Client: One phenylalanine stands out at this site, the only helical residue among strands and loops. The target is a SecDF P1 head subdomain domain-containing protein from the Rhizobium/Agrobacterium group.

Target sequence: MFGETSQQGSVLVRLDRERAQAFAKFTRDHLQKPINILIDGEVSATRVIRDPVVSGSFPISGLASAKAADALSARLASGRSVLTVAPAD

Starting nanobody: QVQLVESGGGLVQPGGSLRLSCAASGFTISSSVMGWYRQAPGKQRELVARFIIGRPAKYADSVKGRFTISGDNAKNTVYLQMNSLKPEDTAVYYCNAEVDEGGYTRLAMLYWGQGTQVTVSS

Structure prediction before any mutation:
Amino acid sequence: MFGETSQQGSVLVRLDRERAQAFAKFTRDHLQKPINILIDGEVSATRVIRDPVVSGSFPISGLASAKAADALSARLASGRSVLTVAPAD
Amino acid sequence: QVQLVESGGGLVQPGGSLRLSCAASGFTISSSVMGWYRQAPGKQRELVARFIIGRPAKYADSVKGRFTISGDNAKNTVYLQMNSLKPEDTAVYYCNAEVDEGGYTRLAMLYWGQGTQVTVSS
């Protein structure tokens, strides 16, 4: 489960406790490696992990507009869209 | 918004030289990790050169002494000077940027150019 807030073409993803712990382990296991953030199976962003993400929060940036960010936030919050993360190598 | 555009590729004889350019827009290269990667047919993309401008660069062993990465902050452009070219340097060369995301530093945005073909053949 996750929460989102949007501003200026970005969405802040907030993961529930279980998923936050899994993401912390994932980011720890993939330090300095690229990962893909996928929305409904399509790559939305590729990132390089500099440090483990232990807070359970991270941004999705580079969206076309604040309107696009709001739409994505609504779809994720409602469950109409699914966010996944995977290694990009 | 963020864009990397490579140029300078082409056909060259062994022993020749080429200079690749990567013009960046949408961010400032001076505070980003910039690099060049290459991919030959049937092979995985591999690091060629990587640096933060003003700091020592990291090079693949296969290109050390022959290739030099550099940057021009005023033009927001990164270069790869390739000397003493060999047939095994034939590949598509990609410019790469790792760009910090505002005040969030734990994950960097990763951007790639479209690539420029370098062919070394007699």

Consultant: All structures and binding effects here are computed, with no experimental measurement behind them. Numbering is sequential along each chain, with no antibody scheme. The starting nanobody has no reliable predicted position on the target.

Client: True or false: D100Y with L107I, in the binder's CDR3 loop, weakens binding.

Consultant: True, it is predicted to weaken. One substitution swaps an acid for an aromatic ring, and the other moves a side-chain branch nearer the backbone. Neither version docks convincingly, so contacts cannot explain the decline.

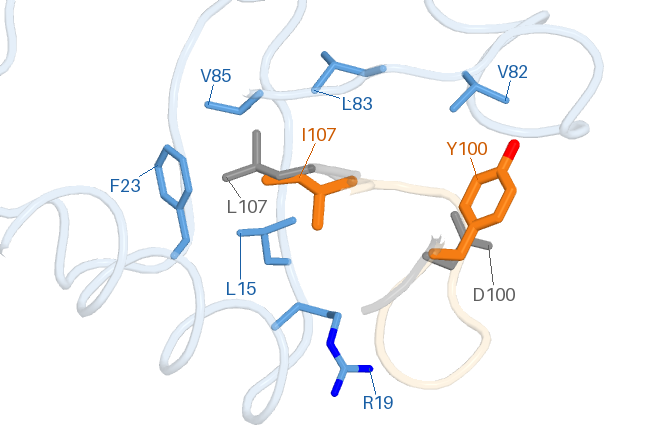
L107I and D100Y near target Arg19, Phe23 and Leu83, the old binder overlaid on the new pose, with old side chains gray, new ones orange and target residues blue. These views use one predicted model apiece and draw its polar contacts as dashes; the discussion ignores those that don't recur across predictions.

Client: Is the E101N, R106H, L110W variant an improvement over the start?

Consultant: No, it is a predicted step backward. It removes an acid and an arginine from CDR3 and adds a bulky indole, but its placement stays uncertain and offers no explanation.

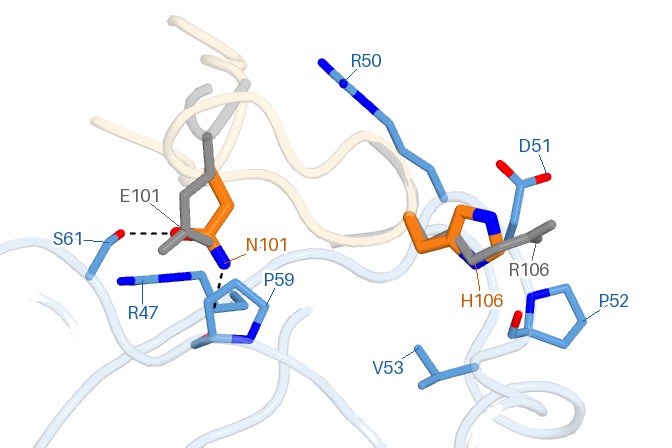
R106H and E101N with target Arg47, Asp51, Val53 and Ser61.

Client: Would Y104F, R106S and L110F together mature affinity?

Consultant: No, predicted affinity erodes. CDR3 loses a ring hydroxyl, exchanges a long cation for serine and gains a phenyl ring, still without a dependable pose. The starting sequence stays.

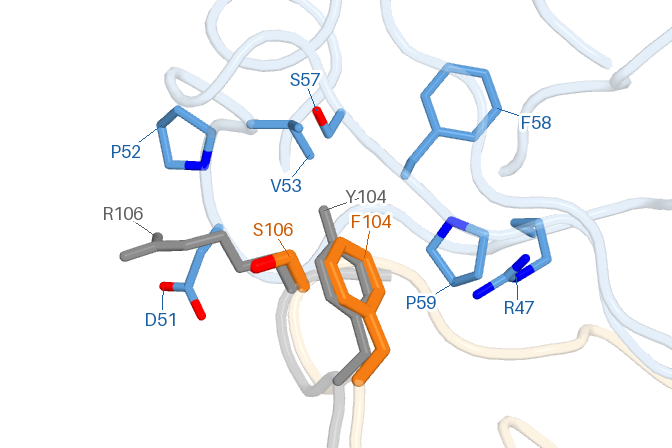
R106S and Y104F with target Asp51, Val53, Phe58 and Pro59.

Client: Would A108I with M109P leave binding unaffected?

Consultant: No, modelled binding rises, and a credible pose appears. Binder Ile108 forms a backbone-to-backbone hydrogen bond with target Val48 and rests against target Arg50, while binder Pro109 meets target Arg47. Isoleucine favors extended backbone and proline limits flexibility, so the pair may prepare CDR3 to lie along the target's strand. Both carry forward in the best design so far.

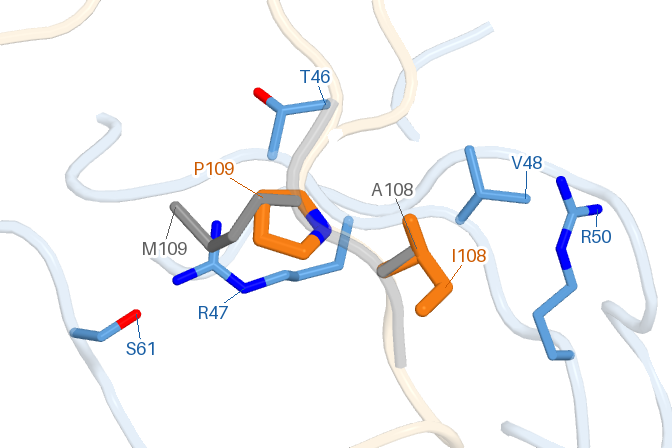
A108I and M109P with target Arg47, Val48 and Arg50.

Client: True or false: adding Y104Q and L107R makes a weaker binder.

Consultant: True, far weaker in the prediction. Binder Tyr104 lies against target Phe58 and Pro59, and binder Leu107 sits among target Arg47, Ile49, Val53 and Phe58. With the substitutions, the pose becomes unreliable. Polar groups probably suit this greasy patch poorly, and the new arginine may also repel target Arg47.

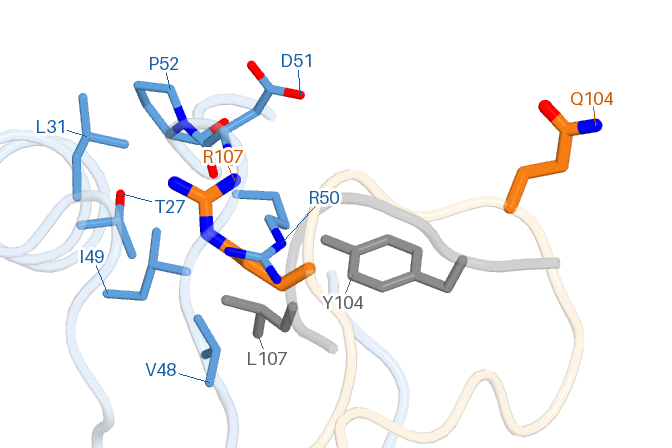
L107R and Y104Q overlaid on the earlier pose, with target Val48, Ile49 and Arg50.

Client: Does R106S with L110F improve on the best design so far?

Consultant: Yes, it is a large predicted improvement. Binder Ser106 keeps the arginine's backbone hydrogen bonds to target Arg50 and Asp51, though it gives up contact with target Pro52 and Val53. Binder Phe110 keeps the leucine's backbone bond to target Thr46 and its contact with target Val48, and also reaches target Pro34 and Arg47.

Elsewhere, binder Arg45, Ile108 and Trp112 gain contacts with target Asp89, Val48 and Pro34 respectively, while binder Glu101 loses a hydrogen bond to target Ser61. The broader ring may seat the binder better, although the credit belongs to the pair. Both substitutions are kept. They also appear in the unsuccessful third design, which suggests that their setting matters.

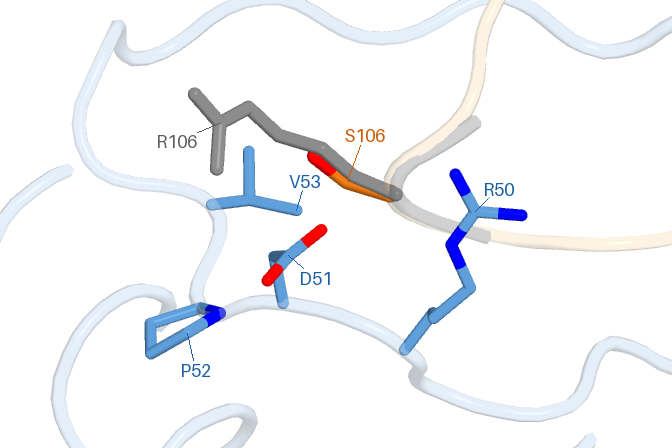
R106S with target Arg50, Asp51, Pro52 and Val53.

Client: Would R50Y in CDR2 and E98L in CDR3 count as affinity maturation?

Consultant: No, computed affinity falls sharply. Binder Arg50 grazes target Gln32, whereas the tyrosine finds no lasting partner. Binder Leu98 touches target Val48 just as the glutamate does. Binder Thr105 gains a backbone hydrogen bond to target Arg50, but binder Ser106 loses its bond to target Asp51, and binder Ile108 loses its side-chain contact with target Val48. The damage may therefore come from a shifted loop.

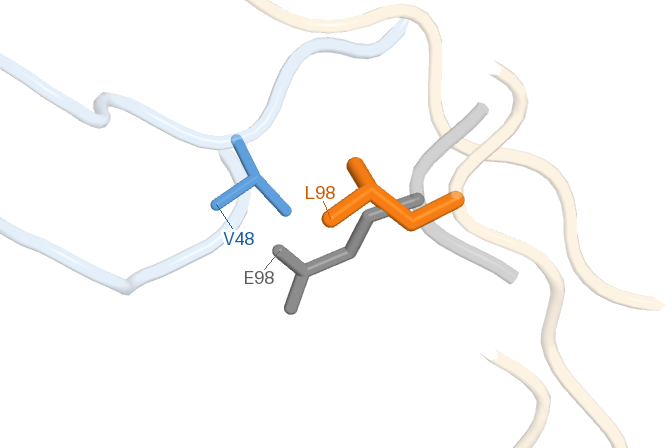
E98L with target Val48.

Client: Is binding indifferent to D100S with P109H?

Consultant: No, it is expected to drop steeply. Binder Asp100 only brushes target Arg50, and binder Pro109 leans on target Arg47. The variant has no trustworthy pose, perhaps because it loses proline's rigidity or a helpful negative charge near the target's arginines.

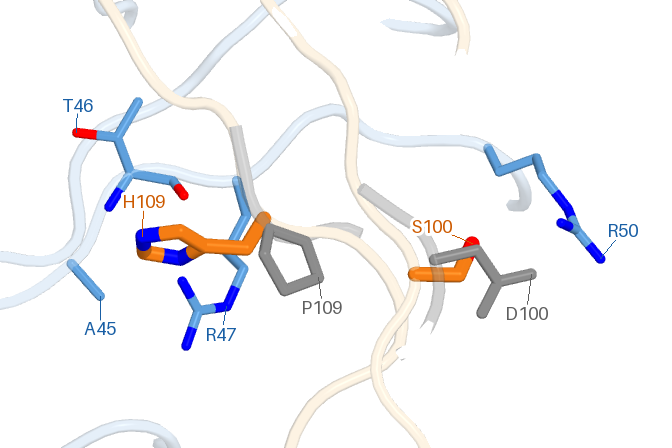
P109H and D100S overlaid on the earlier pose, with target Thr46, Arg47 and Arg50.

Client: True or false: Y104T with L107N weakens binding.

Consultant: True, and by a wide predicted margin. Binder Tyr104 now hydrogen-bonds to the backbone of target Ser57 as well as covering target Phe58 and Pro59. Threonine there and asparagine in place of binder Leu107 probably cover too little of the nonpolar patch, and the pose no longer holds.

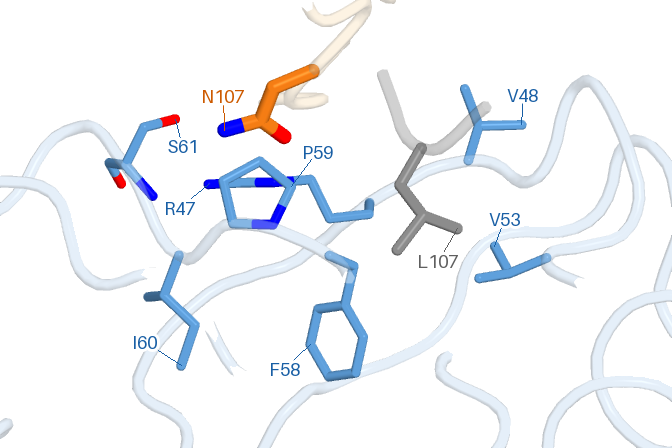
L107N overlaid on the earlier pose, with target Arg47, Val53 and Phe58.

Client: Is the D100Q, P109E variant an improvement?

Consultant: No, the prediction is much worse. An acid replacing binder Pro109 could in principle pair with target Arg47, yet no clear pose emerges. Charge apparently cannot make up for removing both the proline and binder Asp100.

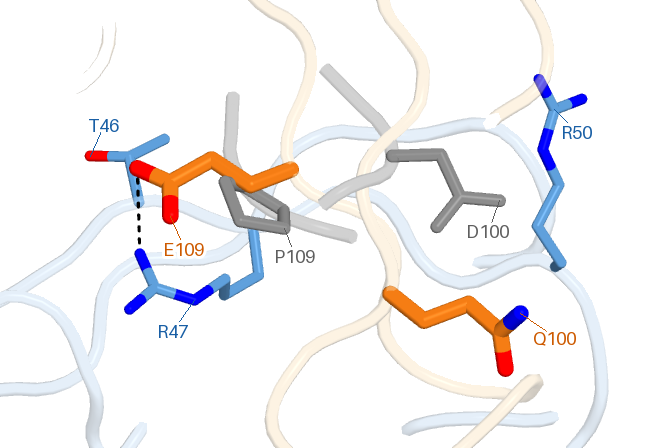
P109E and D100Q with target Thr46, Arg47 and Arg50.

Client: Would S106L with I108Y mature affinity?

Consultant: No, modelled affinity erodes badly, and the docking turns uncertain. Binder Ser106 and Ile108 supply backbone bonds to target Val48, Arg50 and Asp51. Side chains influence backbone shape and spacing, so the replacements may disturb that pairing.

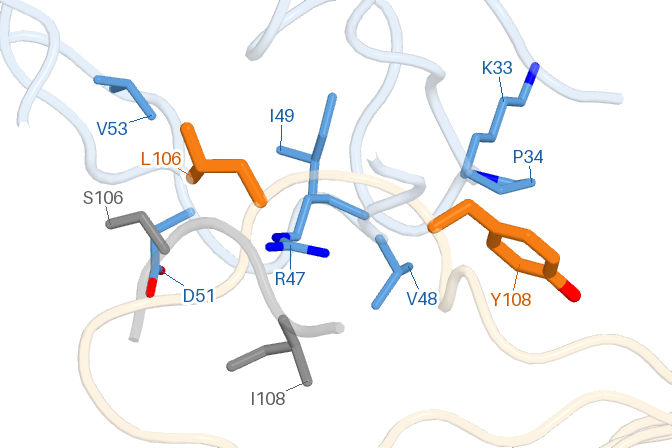
S106L and I108Y overlaid on the earlier pose, with target Val48, Ile49 and Asp51.

Client: Would S106L, L107E and I108L leave binding as it is?

Consultant: No, predicted binding drops heavily, with no settled pose. Glutamate puts a charge where binder Leu107 meets target Ile49, Val53 and Phe58, which is probably costly. Both backbone-bonding neighbors change too, so the blame cannot be divided.

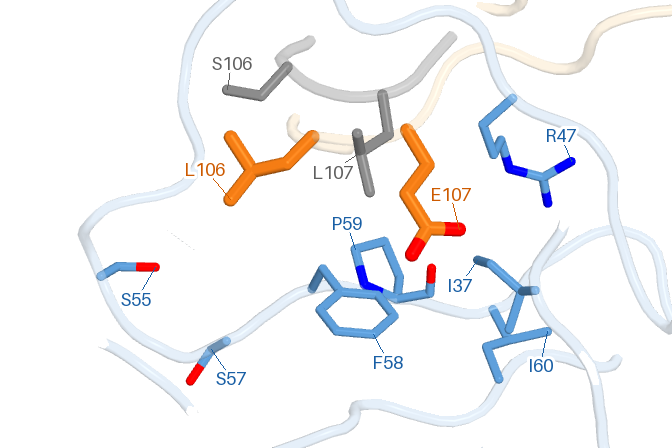
S106L and L107E overlaid on the earlier pose, with target Ile37, Arg47 and Phe58.

Client: True or false: Y104F, T105P and L107M make a weaker binder.

Consultant: False, it is predicted to be stronger. Binder Phe104 gives up the hydrogen bond to target Ser57, keeps target Phe58 and Pro59, and adds target Val53. Binder Met107 retains the leucine's partners and reaches target Phe23, the helical phenylalanine. Binder Pro105 skims target Arg50, where the threonine skims both that residue and target Asp51. Fuller nonpolar contact and a stiffer loop are plausible reasons. All three join the best design so far.

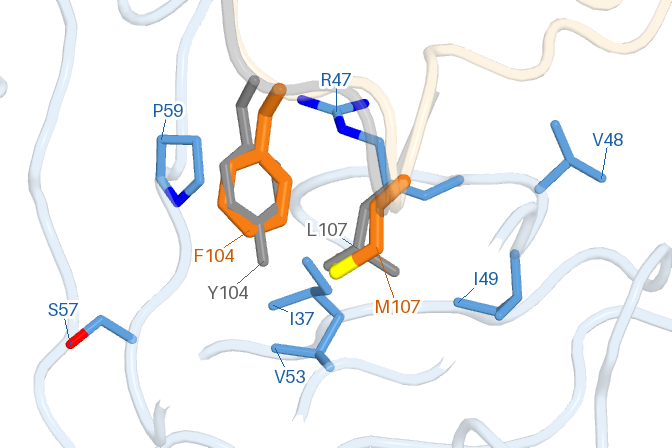
L107M and Y104F with target Ile37, Ile49, Val53 and Pro59.

Client: Does M107V with I108N improve on that?

Consultant: No, it is a long step backward in predicted binding, and the pose is lost. Valine is probably too short to follow binder Met107 toward target Phe23. Asparagine removes the hydrocarbon that binder Ile108 lays against target Val48 and Arg50.

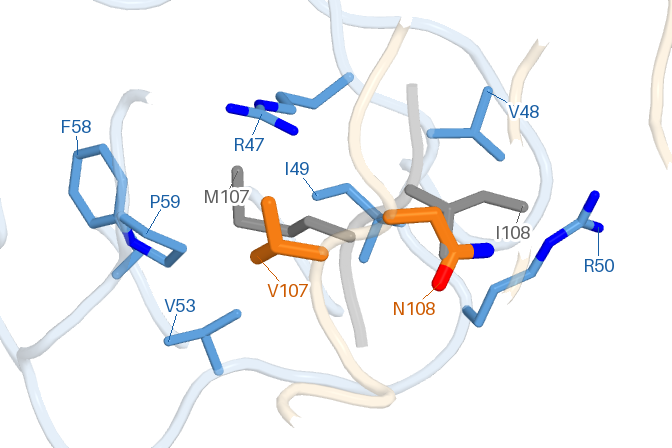
M107V and I108N with target Val48, Ile49, Arg50 and Phe58.

Client: Are S106N, I108F and F110W affinity-maturing together?

Consultant: No, expected affinity declines greatly. All three binder positions bond to the target's backbone, along the stretch from Thr46 to Asp51, and all three side chains grow. Crowding is possible, but the variant's placement is too doubtful to show it.

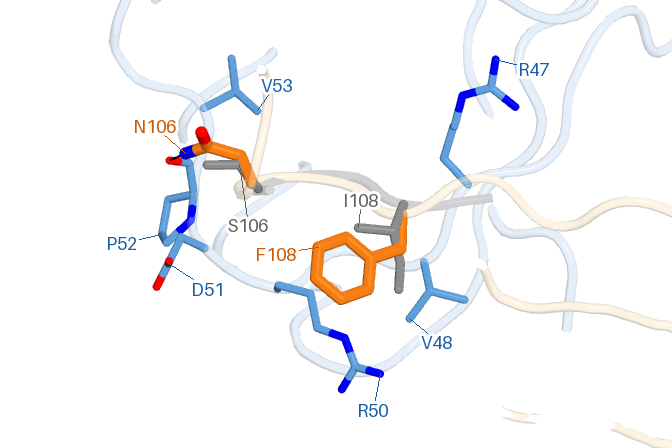
S106N and I108F with target Val48, Arg50 and Asp51.

Client: Would binding be unaffected by S106E, I108L and F110D?

Consultant: No, computed binding plunges and the pose is unresolved. Aspartate removes the ring that binder Phe110 spreads over target Pro34 and Val48, while the new glutamate may repel target Asp51. The target's nearby arginines do not appear to compensate.

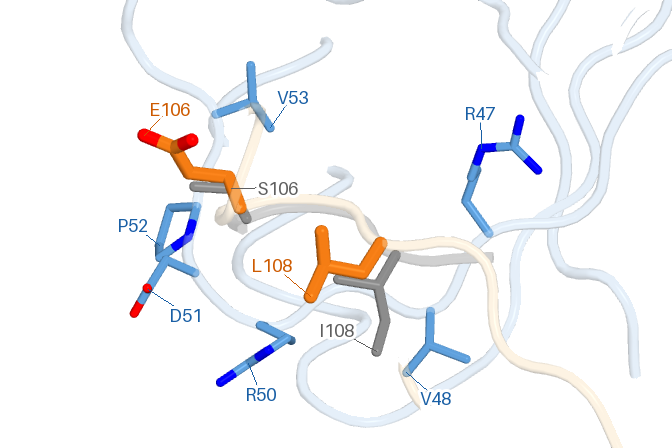
S106E and I108L with target Arg47, Arg50 and Asp51.

Client: True or false: P105G with P109G weakens binding.

Consultant: True, it is predicted to be far weaker, with no firm placement. Binder Pro105 scarcely meets the target and binder Pro109 touches only target Arg47. So large a loss suggests that shape matters, since glycine makes a loop more costly to order.

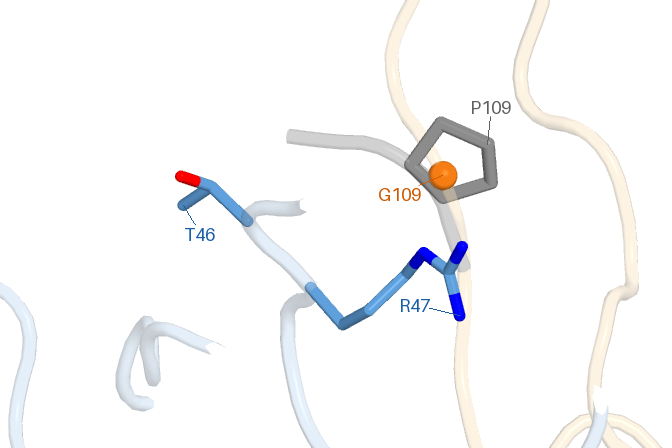
P109G with target Thr46 and Arg47.

Client: Is the S106Y, I108F, P109K variant an improvement?

Consultant: No, it is a major predicted setback. Rings replace binder Ser106 and Ile108 along the paired backbone, and lysine replaces proline beside the positive target Arg47. Bulk, flexibility or repulsion could each explain the uncertain docking.

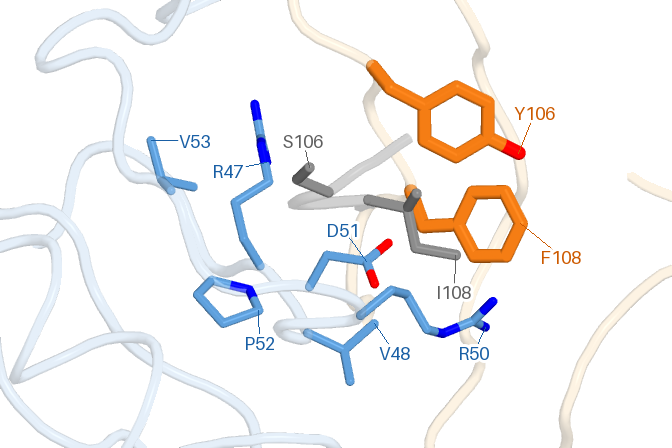
S106Y and I108F overlaid on the earlier pose, with target Val48, Arg50 and Asp51.

Client: Would F104I, M107E and I108Y mature affinity?

Consultant: No, predicted affinity erodes severely, and no dependable pose remains. The binder loses its ring over target Phe58 and Pro59, brings an acid to the patch around target Phe23, and alters its fit against target Val48. Any of these may contribute.

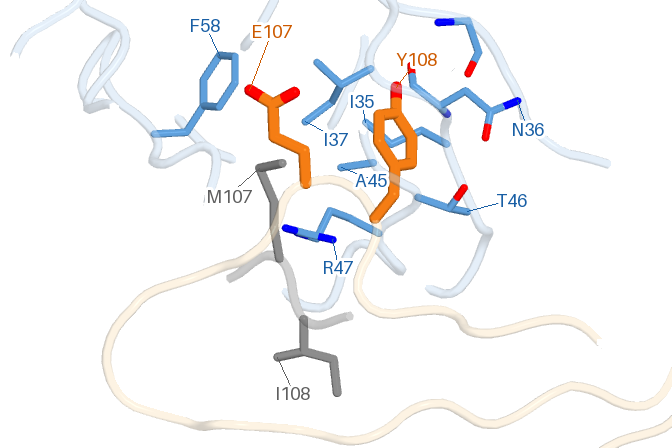
M107E and I108Y overlaid on the earlier pose, with target Ile37, Arg47 and Phe58.

Client: Which design is best overall?

Consultant: The one carrying Y104F, T105P, R106S, L107M, A108I, M109P and L110F. It is predicted to bind far better than the start, with a confidently modelled interface.

Its sequence is: QVQLVESGGGLVQPGGSLRLSCAASGFTISSSVMGWYRQAPGKQRELVARFIIGRPAKYADSVKGRFTISGDNAKNTVYLQMNSLKPEDTAVYYCNAEVDEGGFPSMIPFYWGQGTQVTVSS

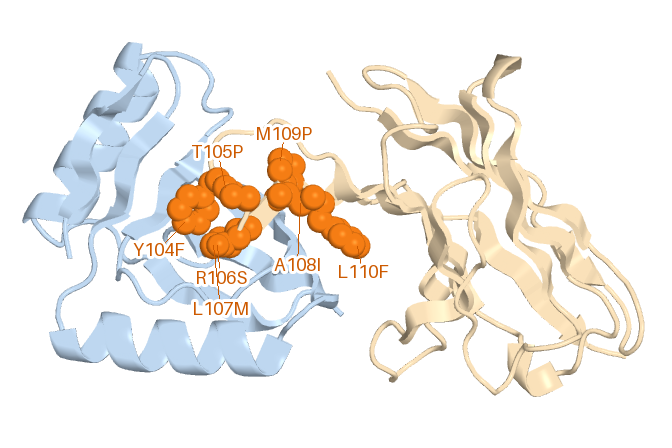
The final complex, with the target pale blue, the binder pale orange and side chains that differ from the start as orange spheres.

Client: What does this target want from a binder?

Consultant: The predictions favor a CDR3 that pairs its backbone with target Thr46, Val48, Arg50 and Asp51, through binder Phe110, Ile108 and Ser106, probably steadied by prolines at 105 and 109. They favor a ring at binder position 104 over target Val53, Phe58 and Pro59, and a long nonpolar side chain at 107 reaching target Phe23 and Ile49.

Binder Phe110 joins framework Tyr37 and Trp112 around target Pro34. At the edges, binder Glu98 forms a salt bridge with target Arg50, and binder Arg45 touches target Asp89. Binder Arg50 hydrogen-bonds to target Gln32, despite lying near the like-charged target Arg50.

The predictions disfavor designs with small polar residues at binder position 104, polar or charged ones at 107, an acid at 110, or replacements for Ile108 or Pro109. Every substitution comes with others, so these preferences are inferred from combinations.